Engineer: The target is Cmr5, a Clostridium protein associated with the type III-B CRISPR RAMP module, and the binder is a 94-residue minibinder.

Target sequence: MDNKSRIIDLNRKRAITSYINLKRFLKDCNINDNNKKRMRSCCRKLPLLIKNNGLLNTLNFIKEKDNGKNEFSYLYSWIEDWLNRIEDDHGGDIIKKLVTLDNSGYYIYTKEAIQISIWYKRHAESMIAEAM

Starting binder: SKEEKRQKVIDEVEKMKAAGKSPEEIAAALLKALQDNEDDEDLIDFYMDALADILEAIKGERSKQEYADKFREAGLSAEDAEDLADIVYNIYNQ

Modelled complex:
Amino acid sequence: MDNKSRIIDLNRKRAITSYINLKRFLKDCNINDNNKKRMRSCCRKLPLLIKNNGLLNTLNFIKEKDNGKNEFSYLYSWIEDWLNRIEDDHGGDIIKKLVTLDNSGYYIYTKEAIQISIWYKRHAESMIAEAM
Amino acid sequence: SKEEKRQKVIDEVEKMKAAGKSPEEIAAALLKALQDNEDDEDLIDFYMDALADILEAIKGERSKQEYADKFREAGLSAEDAEDLADIVYNIYNQ
Repeated sequence: MDNKSRIIDLNRKRAITSYINLKRFLKDCNINDNNKKRMRSCCRKLPLLIKNNGLLNTLNFIKEKDNGKNEFSYLYSWIEDWLNRIEDDHGGDIIKKLVTLDNSGYYIYTKEAIQISIWYKRHAESMIAEAM
Repeated sequence: SKEEKRQKVIDEVEKMKAAGKSPEEIAAALLKALQDNEDDEDLIDFYMDALADILEAIKGERSKQEYADKFREAGLSAEDAEDLADIVYNIYNQ
């Protein structure tokens, strides 16, 4: 009801959440330099991948590369957790959710995924050095 | 310079700690700094980094409502306090 009086608007939530998530990934002792390089590359491409291929296809692609402990595991989890917040579906399976949505619902989720992915691209470019 | 901006943010946080400010009060101040400096990409990054460190330091040990109460006491509106508490609770999981 009173969302309009906030210092923390939705875009600032996206920015803070994505920053914390990427910072924790970079601090994980099980994440090597190649994982970091691939995370940077993935994040830079992510907004266009969603726009051009669609949210569901993008998530399936990431999940296929997810081995439980790599950059794709983190990236999939971040997008899933964020999108599950739209309807308070904590712990839900985002792919199962997306296949049940009508076109307008699917568009809302896709637009939101693009918005937060723009922050992941920005943060990855600033926080992860390009290889020399 | 970028390094001067980074040091500025570090000094601001250390000054607040030296003044006895709680982590919640420091987090509230960092949120306001993010808003006040939204046009400076370097300062935004450095304030976000400092905020992330503060939130990491206070994660766990409290319910979402307890975090919200503490942030409100630290000067955030009830709704901003709830939103920051939601961020801490959902990201850091108890």

Where does the binder sit?

Analyst: It covers a helical surface and a loop near the target's N terminus. Target Ile7, Ile8, Ile16, Tyr19 and Ile20 offer nonpolar surface, bordered by basic residues including Arg6, Arg12, Lys13, Lys23 and Arg122. All the structures and binding outcomes here come from a prediction model, with nothing measured.

Engineer: What does L55Q/D86A do to the starting binder?

Analyst: Binder Leu55 only grazes target Ile20, while Asp86 forms a salt bridge with target Arg85. The pair is predicted to impair binding greatly. Gln55 remains marginal and Ala86 has no lasting contact. The lost bridge or the loss of a nonpolar side chain could be responsible, but this mutant cannot separate them.

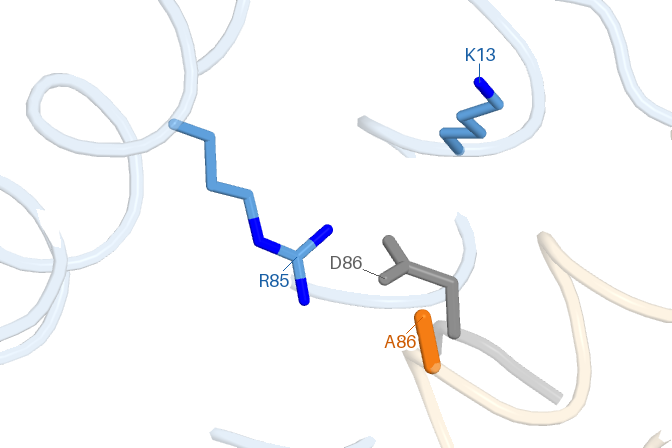
D86A with target Lys13 and Arg85, showing the old side chain in gray, the new in orange and target residues in blue. Here and below, any dashes link polar atoms that lie close in one sampled model; only those that persist from model to model count as bonds in the text.

Engineer: And D53E, where the binder's aspartate pairs with target Lys23?

Analyst: Predicted binding is weaker. Glu53 bridges to both target Lys23 and Lys27, although binder Asp49 loses a backbone hydrogen bond with Lys23. The contacts give no clear explanation, and an added salt bridge evidently guarantees nothing.

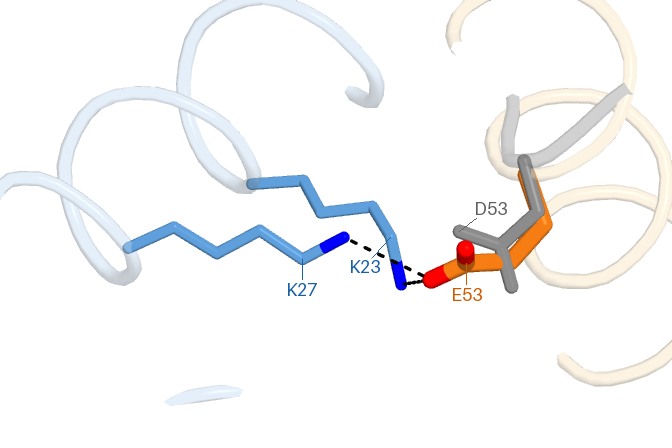
D53E beside target Lys23 and Lys27.

Engineer: What about E38N/D83N?

Analyst: Binder Glu38 pairs with target Arg12, and Asp83 pairs with target Arg6 and Lys13 while resting against Ile8. This is a large predicted loss. The mutant cannot be placed reliably, so its contacts are unknown. Removing two acids probably spoils the charge match with this basic surface, though neither mutation can be blamed alone.

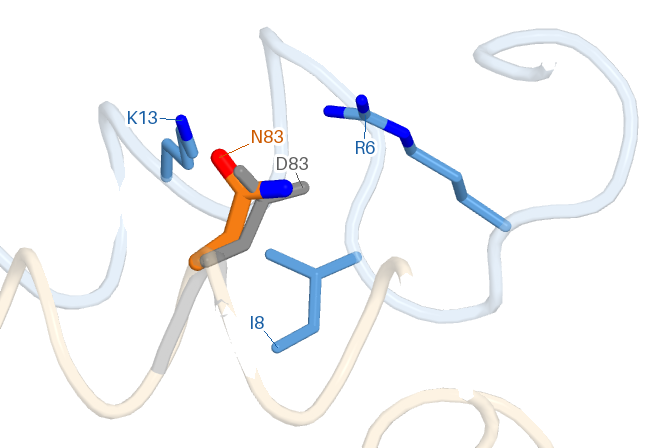
D83N, with the mutant laid onto the earlier design's pose, near target Arg6, Ile8 and Lys13.

Engineer: How does E79I fare?

Analyst: Glu79, in binder helix 5, lies against target Arg6 and forms a salt bridge with it. The mutation is predicted to improve binding, and this mutant becomes the working design. Ile79 still touches Arg6, while binder Asp83 stops packing against target Lys13 but keeps its bridge. Arginine has a nonpolar stem, which isoleucine may suit, especially with Asp83 already answering the charge.

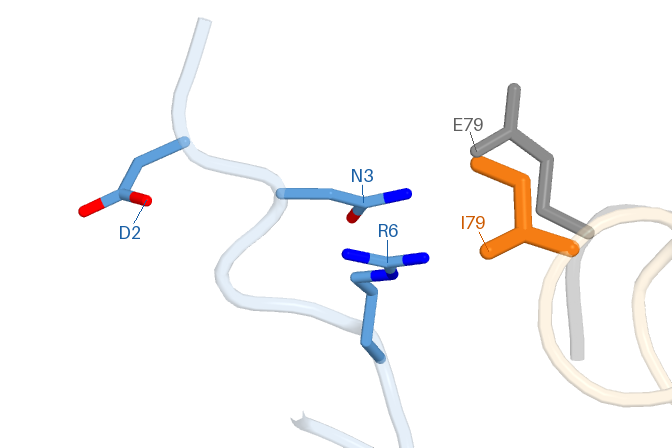
E79I with target Asp2, Asn3 and Arg6.

Engineer: What happens with L34A/D45E on that background?

Analyst: Binder Leu34 contacts target Ile16, and in this design Asp45 just brushes target Tyr19 and Ser126. Predicted binding is much weaker. Ala34 loses steady contact and Glu45 stays peripheral. The bridge from binder Glu38 to target Arg12 also goes, as does binder Met48's contact with target His123. Alanine may leave a gap, but the two effects are not isolated.

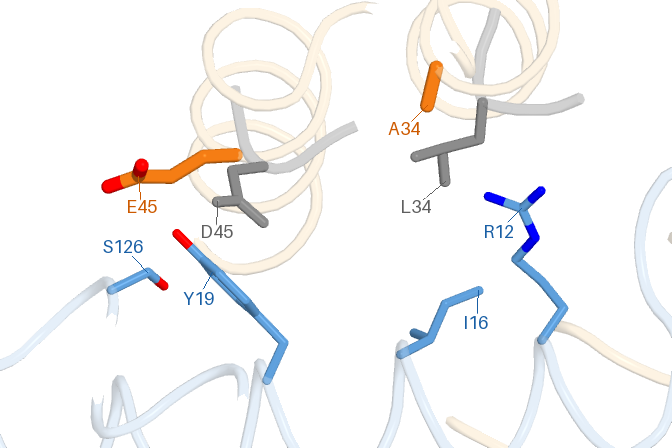
D45E and L34A among target Arg12, Ile16, Tyr19 and Ser126.

Engineer: And A52L, in helix 3?

Analyst: Binder Ala52 lightly touches target Tyr19, Ile20 and Lys23. Leucine brings a large predicted loss. It packs against Ile20 and Lys23, but binder Leu51 comes off target Ile16, and Met48 off target His123. Despite new polar contacts elsewhere, the added bulk may keep the helix from seating well.

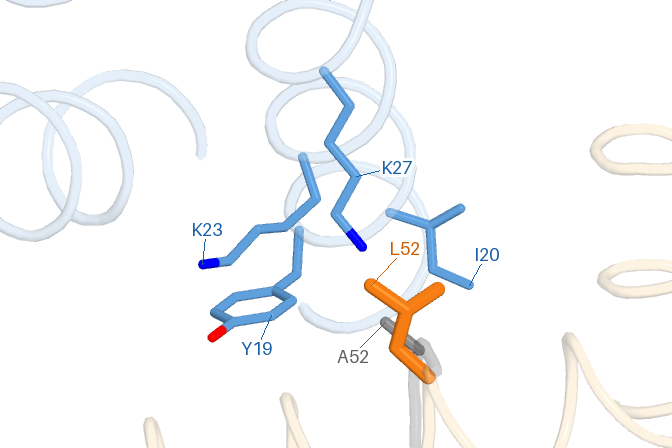
A52L facing target Tyr19, Ile20, Lys23 and Lys27.

Engineer: What does D83H do?

Analyst: Binder Asp83 bridges target Arg6 and Lys13 and touches Ile8. Histidine is predicted to impair binding severely. It hydrogen bonds to the backbone of target Asp9 and rests against Asp9 and Lys13, but makes neither salt bridge. A mostly neutral ring seems a poor substitute for a carboxylate between two positive groups, consistent with the earlier mutant containing Asn83.

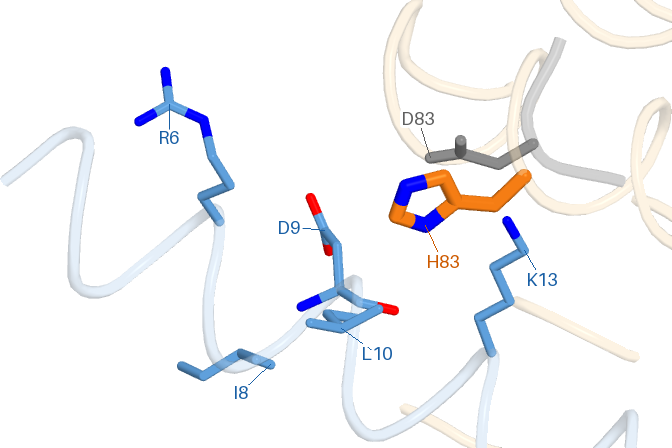
D83H with target Arg6, Ile8, Asp9, Leu10 and Lys13.

Engineer: How about L31K?

Analyst: Leu31, in binder helix 2, sits against target Ile7 and Ile8. Predicted binding is far weaker. The binder adopts a different pose, with Lys31 hydrogen bonding to target Asn52. Burying a charge against two isoleucines is probably too costly for the original arrangement.

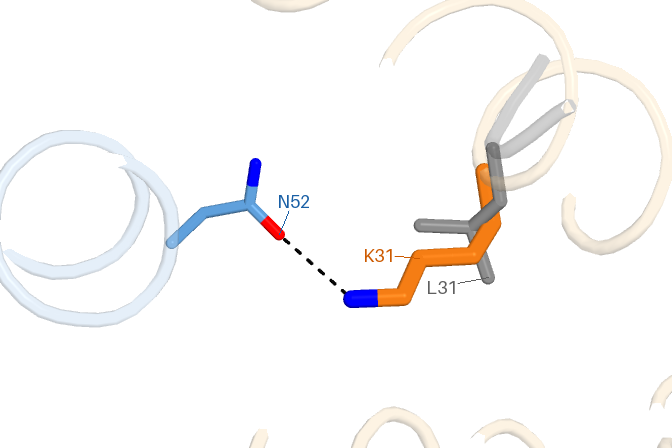
L31K near target Asn52, with the old binder laid onto the new pose.

Engineer: And L34I/M48L?

Analyst: Binder Leu34 touches target Ile16, while Met48 lies across target Ala15, Ile16, Tyr19 and His123. The pair gives a predicted gain and joins E79I in the working design. Ile34 only skims target Arg12, and Leu48 keeps Ala15, Ile16 and Tyr19 but releases His123. Binder Glu56 gains a bridge to target Lys27 and Asp80 meets target Ile8, though Asp86 loses a bridge to target Lys13. The reshaped nonpolar side chains may let the helices settle better, but neither mutation earns the credit alone.

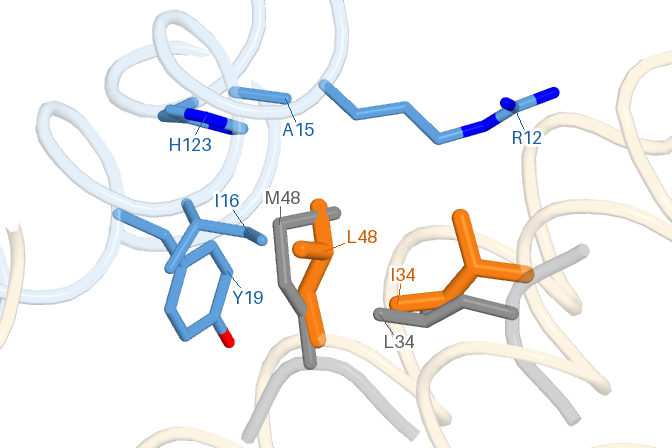
M48L and L34I with target Arg12, Ala15, Ile16, Tyr19 and His123.

Engineer: What comes of E73A/I79E?

Analyst: Binder Glu73 has no persistent target contact, and Ile79 leans on target Arg6. The result is a large predicted loss. The binder docks differently, with Ala73 still making no steady contact and Glu79 just reaching target Lys23. This pair alone cannot show which mutation drives the move.

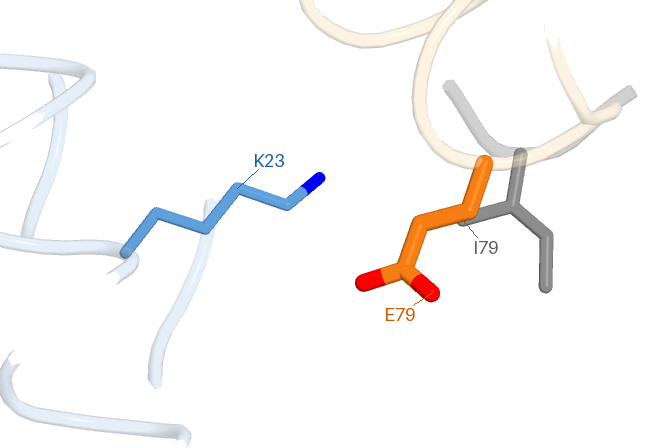
I79E from the double mutant near target Lys23, with the old binder laid onto the new pose.

Engineer: And I79E alone, replacing the isoleucine against target Arg6?

Analyst: Predicted binding is again much weaker. The pose changes, and binder Glu79 pairs with target Lys23, so this reversal is sufficient without E73A. Another acid near binder Asp80 and Asp83 may make the original pose less favorable.

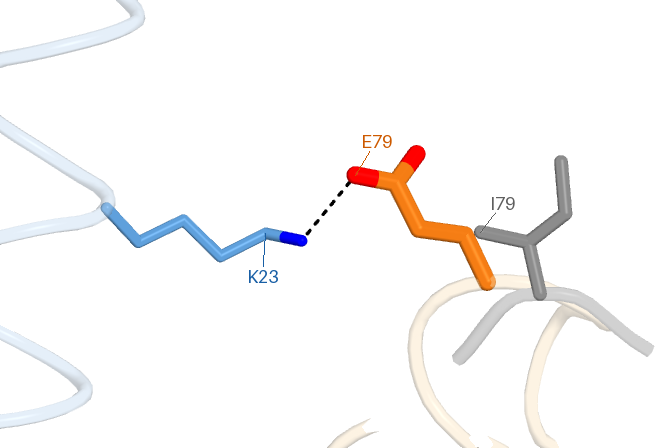
I79E alone near target Lys23, with the old binder laid onto the new pose.

Engineer: What about I44F/I79E?

Analyst: Binder Ile44 grazes target Arg122, and Ile79 contacts target Arg6. Together the mutations are predicted to impair binding greatly. In a shifted pose, Phe44 meets target Trp119 and Glu79 bridges to Arg6, but binder Leu31 leaves target Ile7. Since I79E is harmful by itself, the phenylalanine's effect remains uncertain.

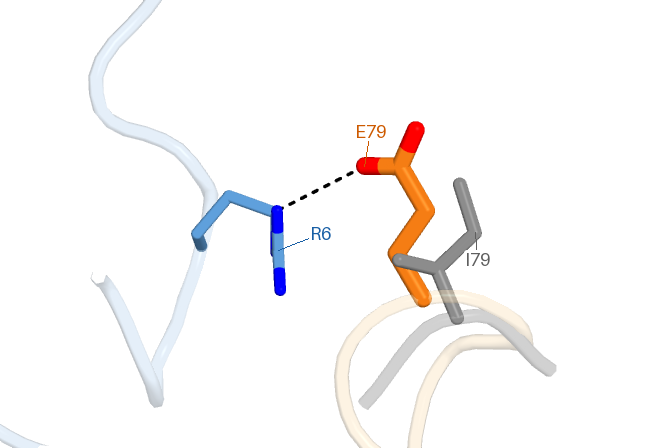
I79E beside target Arg6.

Engineer: How does D45R fare?

Analyst: In the working design, binder Asp45 forms a salt bridge with target Arg122. Reversing its charge gives a large predicted loss. No trustworthy pose emerges, so repulsion between the two arginines is only a plausible inference.

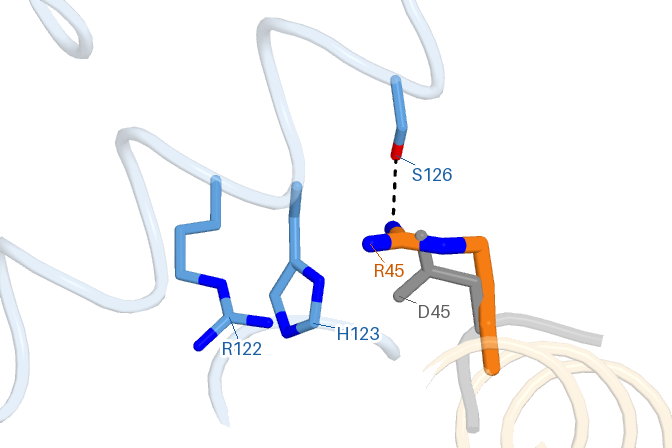
D45R with target Arg122, His123 and Ser126.

Engineer: And D45N/I79E, changing the partners of target Arg122 and Arg6?

Analyst: Predicted binding is far weaker. Neither new side chain holds a steady contact, the pose shifts, and binder Glu56 loses target Lys27. Neutralizing position 45 may contribute, but I79E could account for the outcome alone.

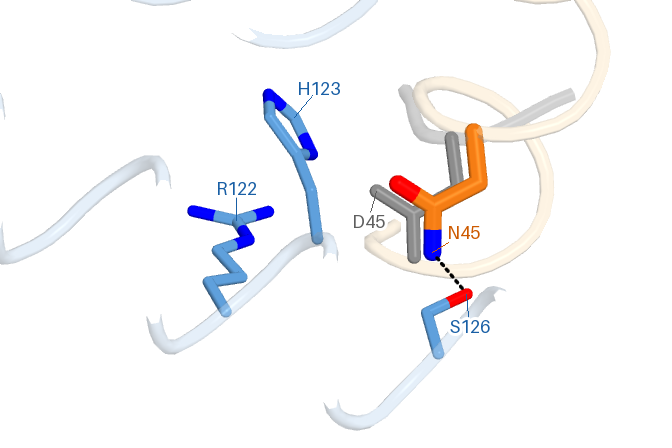
D45N with target Arg122, His123 and Ser126.

Engineer: What does Q35E do?

Analyst: Binder Gln35 hydrogen bonds to the backbone of target Arg6 and touches target Ile7 and Arg12. Glutamate is predicted to impair binding sharply. It forms a bridge to Arg12, but the backbone bond and Ile7 contact disappear, and binder Glu38 loses its own Arg12 bridge. Glutamate lacks the amide's hydrogen bond donor, and the two acids probably compete for one arginine.

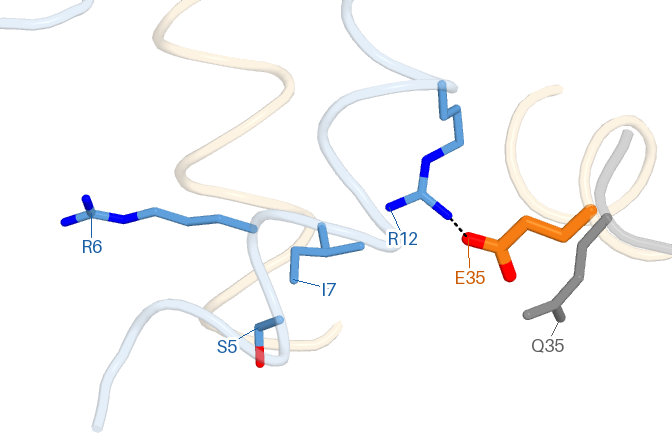
Q35E among target Ser5, Arg6, Ile7 and Arg12.

Engineer: And A52K?

Analyst: Binder Ala52 now rests on target Tyr19. Lysine produces a large predicted loss. It touches target Tyr19, Ile20 and Lys23 but brings its charge near Lys27, and binder Asp53 loses its bridge to Lys23. Repulsion may contribute, although the similar outcome with leucine suggests that size matters here too.

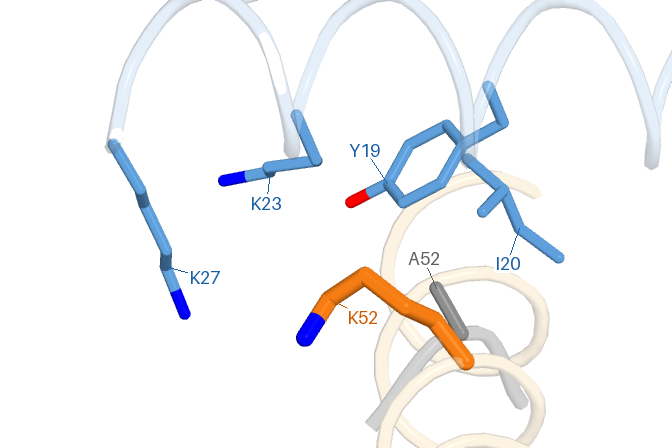
A52K facing target Tyr19, Ile20, Lys23 and Lys27.

Engineer: Which design comes out best overall?

Analyst: The one carrying L34I/M48L/E79I. Its predicted binding is much stronger than the starting binder's, and its interface is modelled with confidence.

Final sequence: SKEEKRQKVIDEVEKMKAAGKSPEEIAAALLKAIQDNEDDEDLIDFYLDALADILEAIKGERSKQEYADKFREAGLSAIDAEDLADIVYNIYNQ

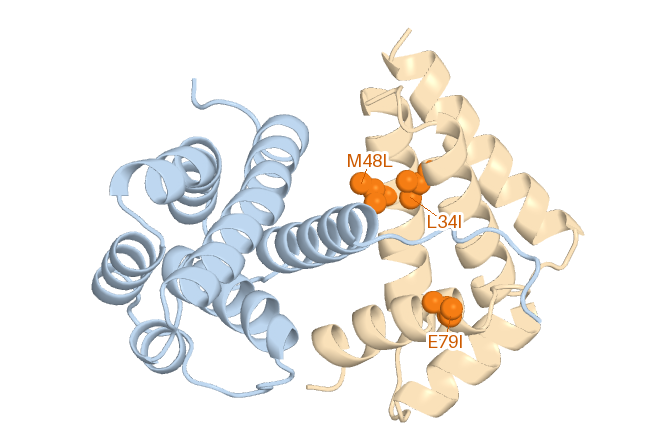
The final complex, with the target pale blue, the binder pale orange and side chains that differ from the start as orange spheres.

Engineer: What does this target want from a binder?

Analyst: The predictions favor a nonpolar center bordered by acids. Binder Leu31, Leu76 and Leu84 cover the target's Ile7 and Ile8 patch. Binder Leu48, Leu51, Ile87 and Ile91 cover the target helix from Ala15 to Ile20. Ile34 and Leu48 are favored as a pair, as is isoleucine over glutamate at position 79, against target Arg6.

Around that center, binder Glu38 pairs with target Arg12, Glu41 and Asp45 with Arg122, Asp49 and Asp53 with Lys23, and Glu56 with Lys27. Binder Asp80 and Asp83 share target Arg6, Asp83 also holds Lys13, and Asp86 meets Arg85. Single mutations most directly support keeping aspartate at binder positions 45, 53 and 83, along with a small alanine at 52 and a glutamine at 35 that can bond to the target backbone.

The predictions disfavor lysine at binder position 31, bulk at 52, positive charge at 45, and extra acids at 35 or 79. Even on this basic surface, they favor preserving the existing fit over trading it for a new salt bridge.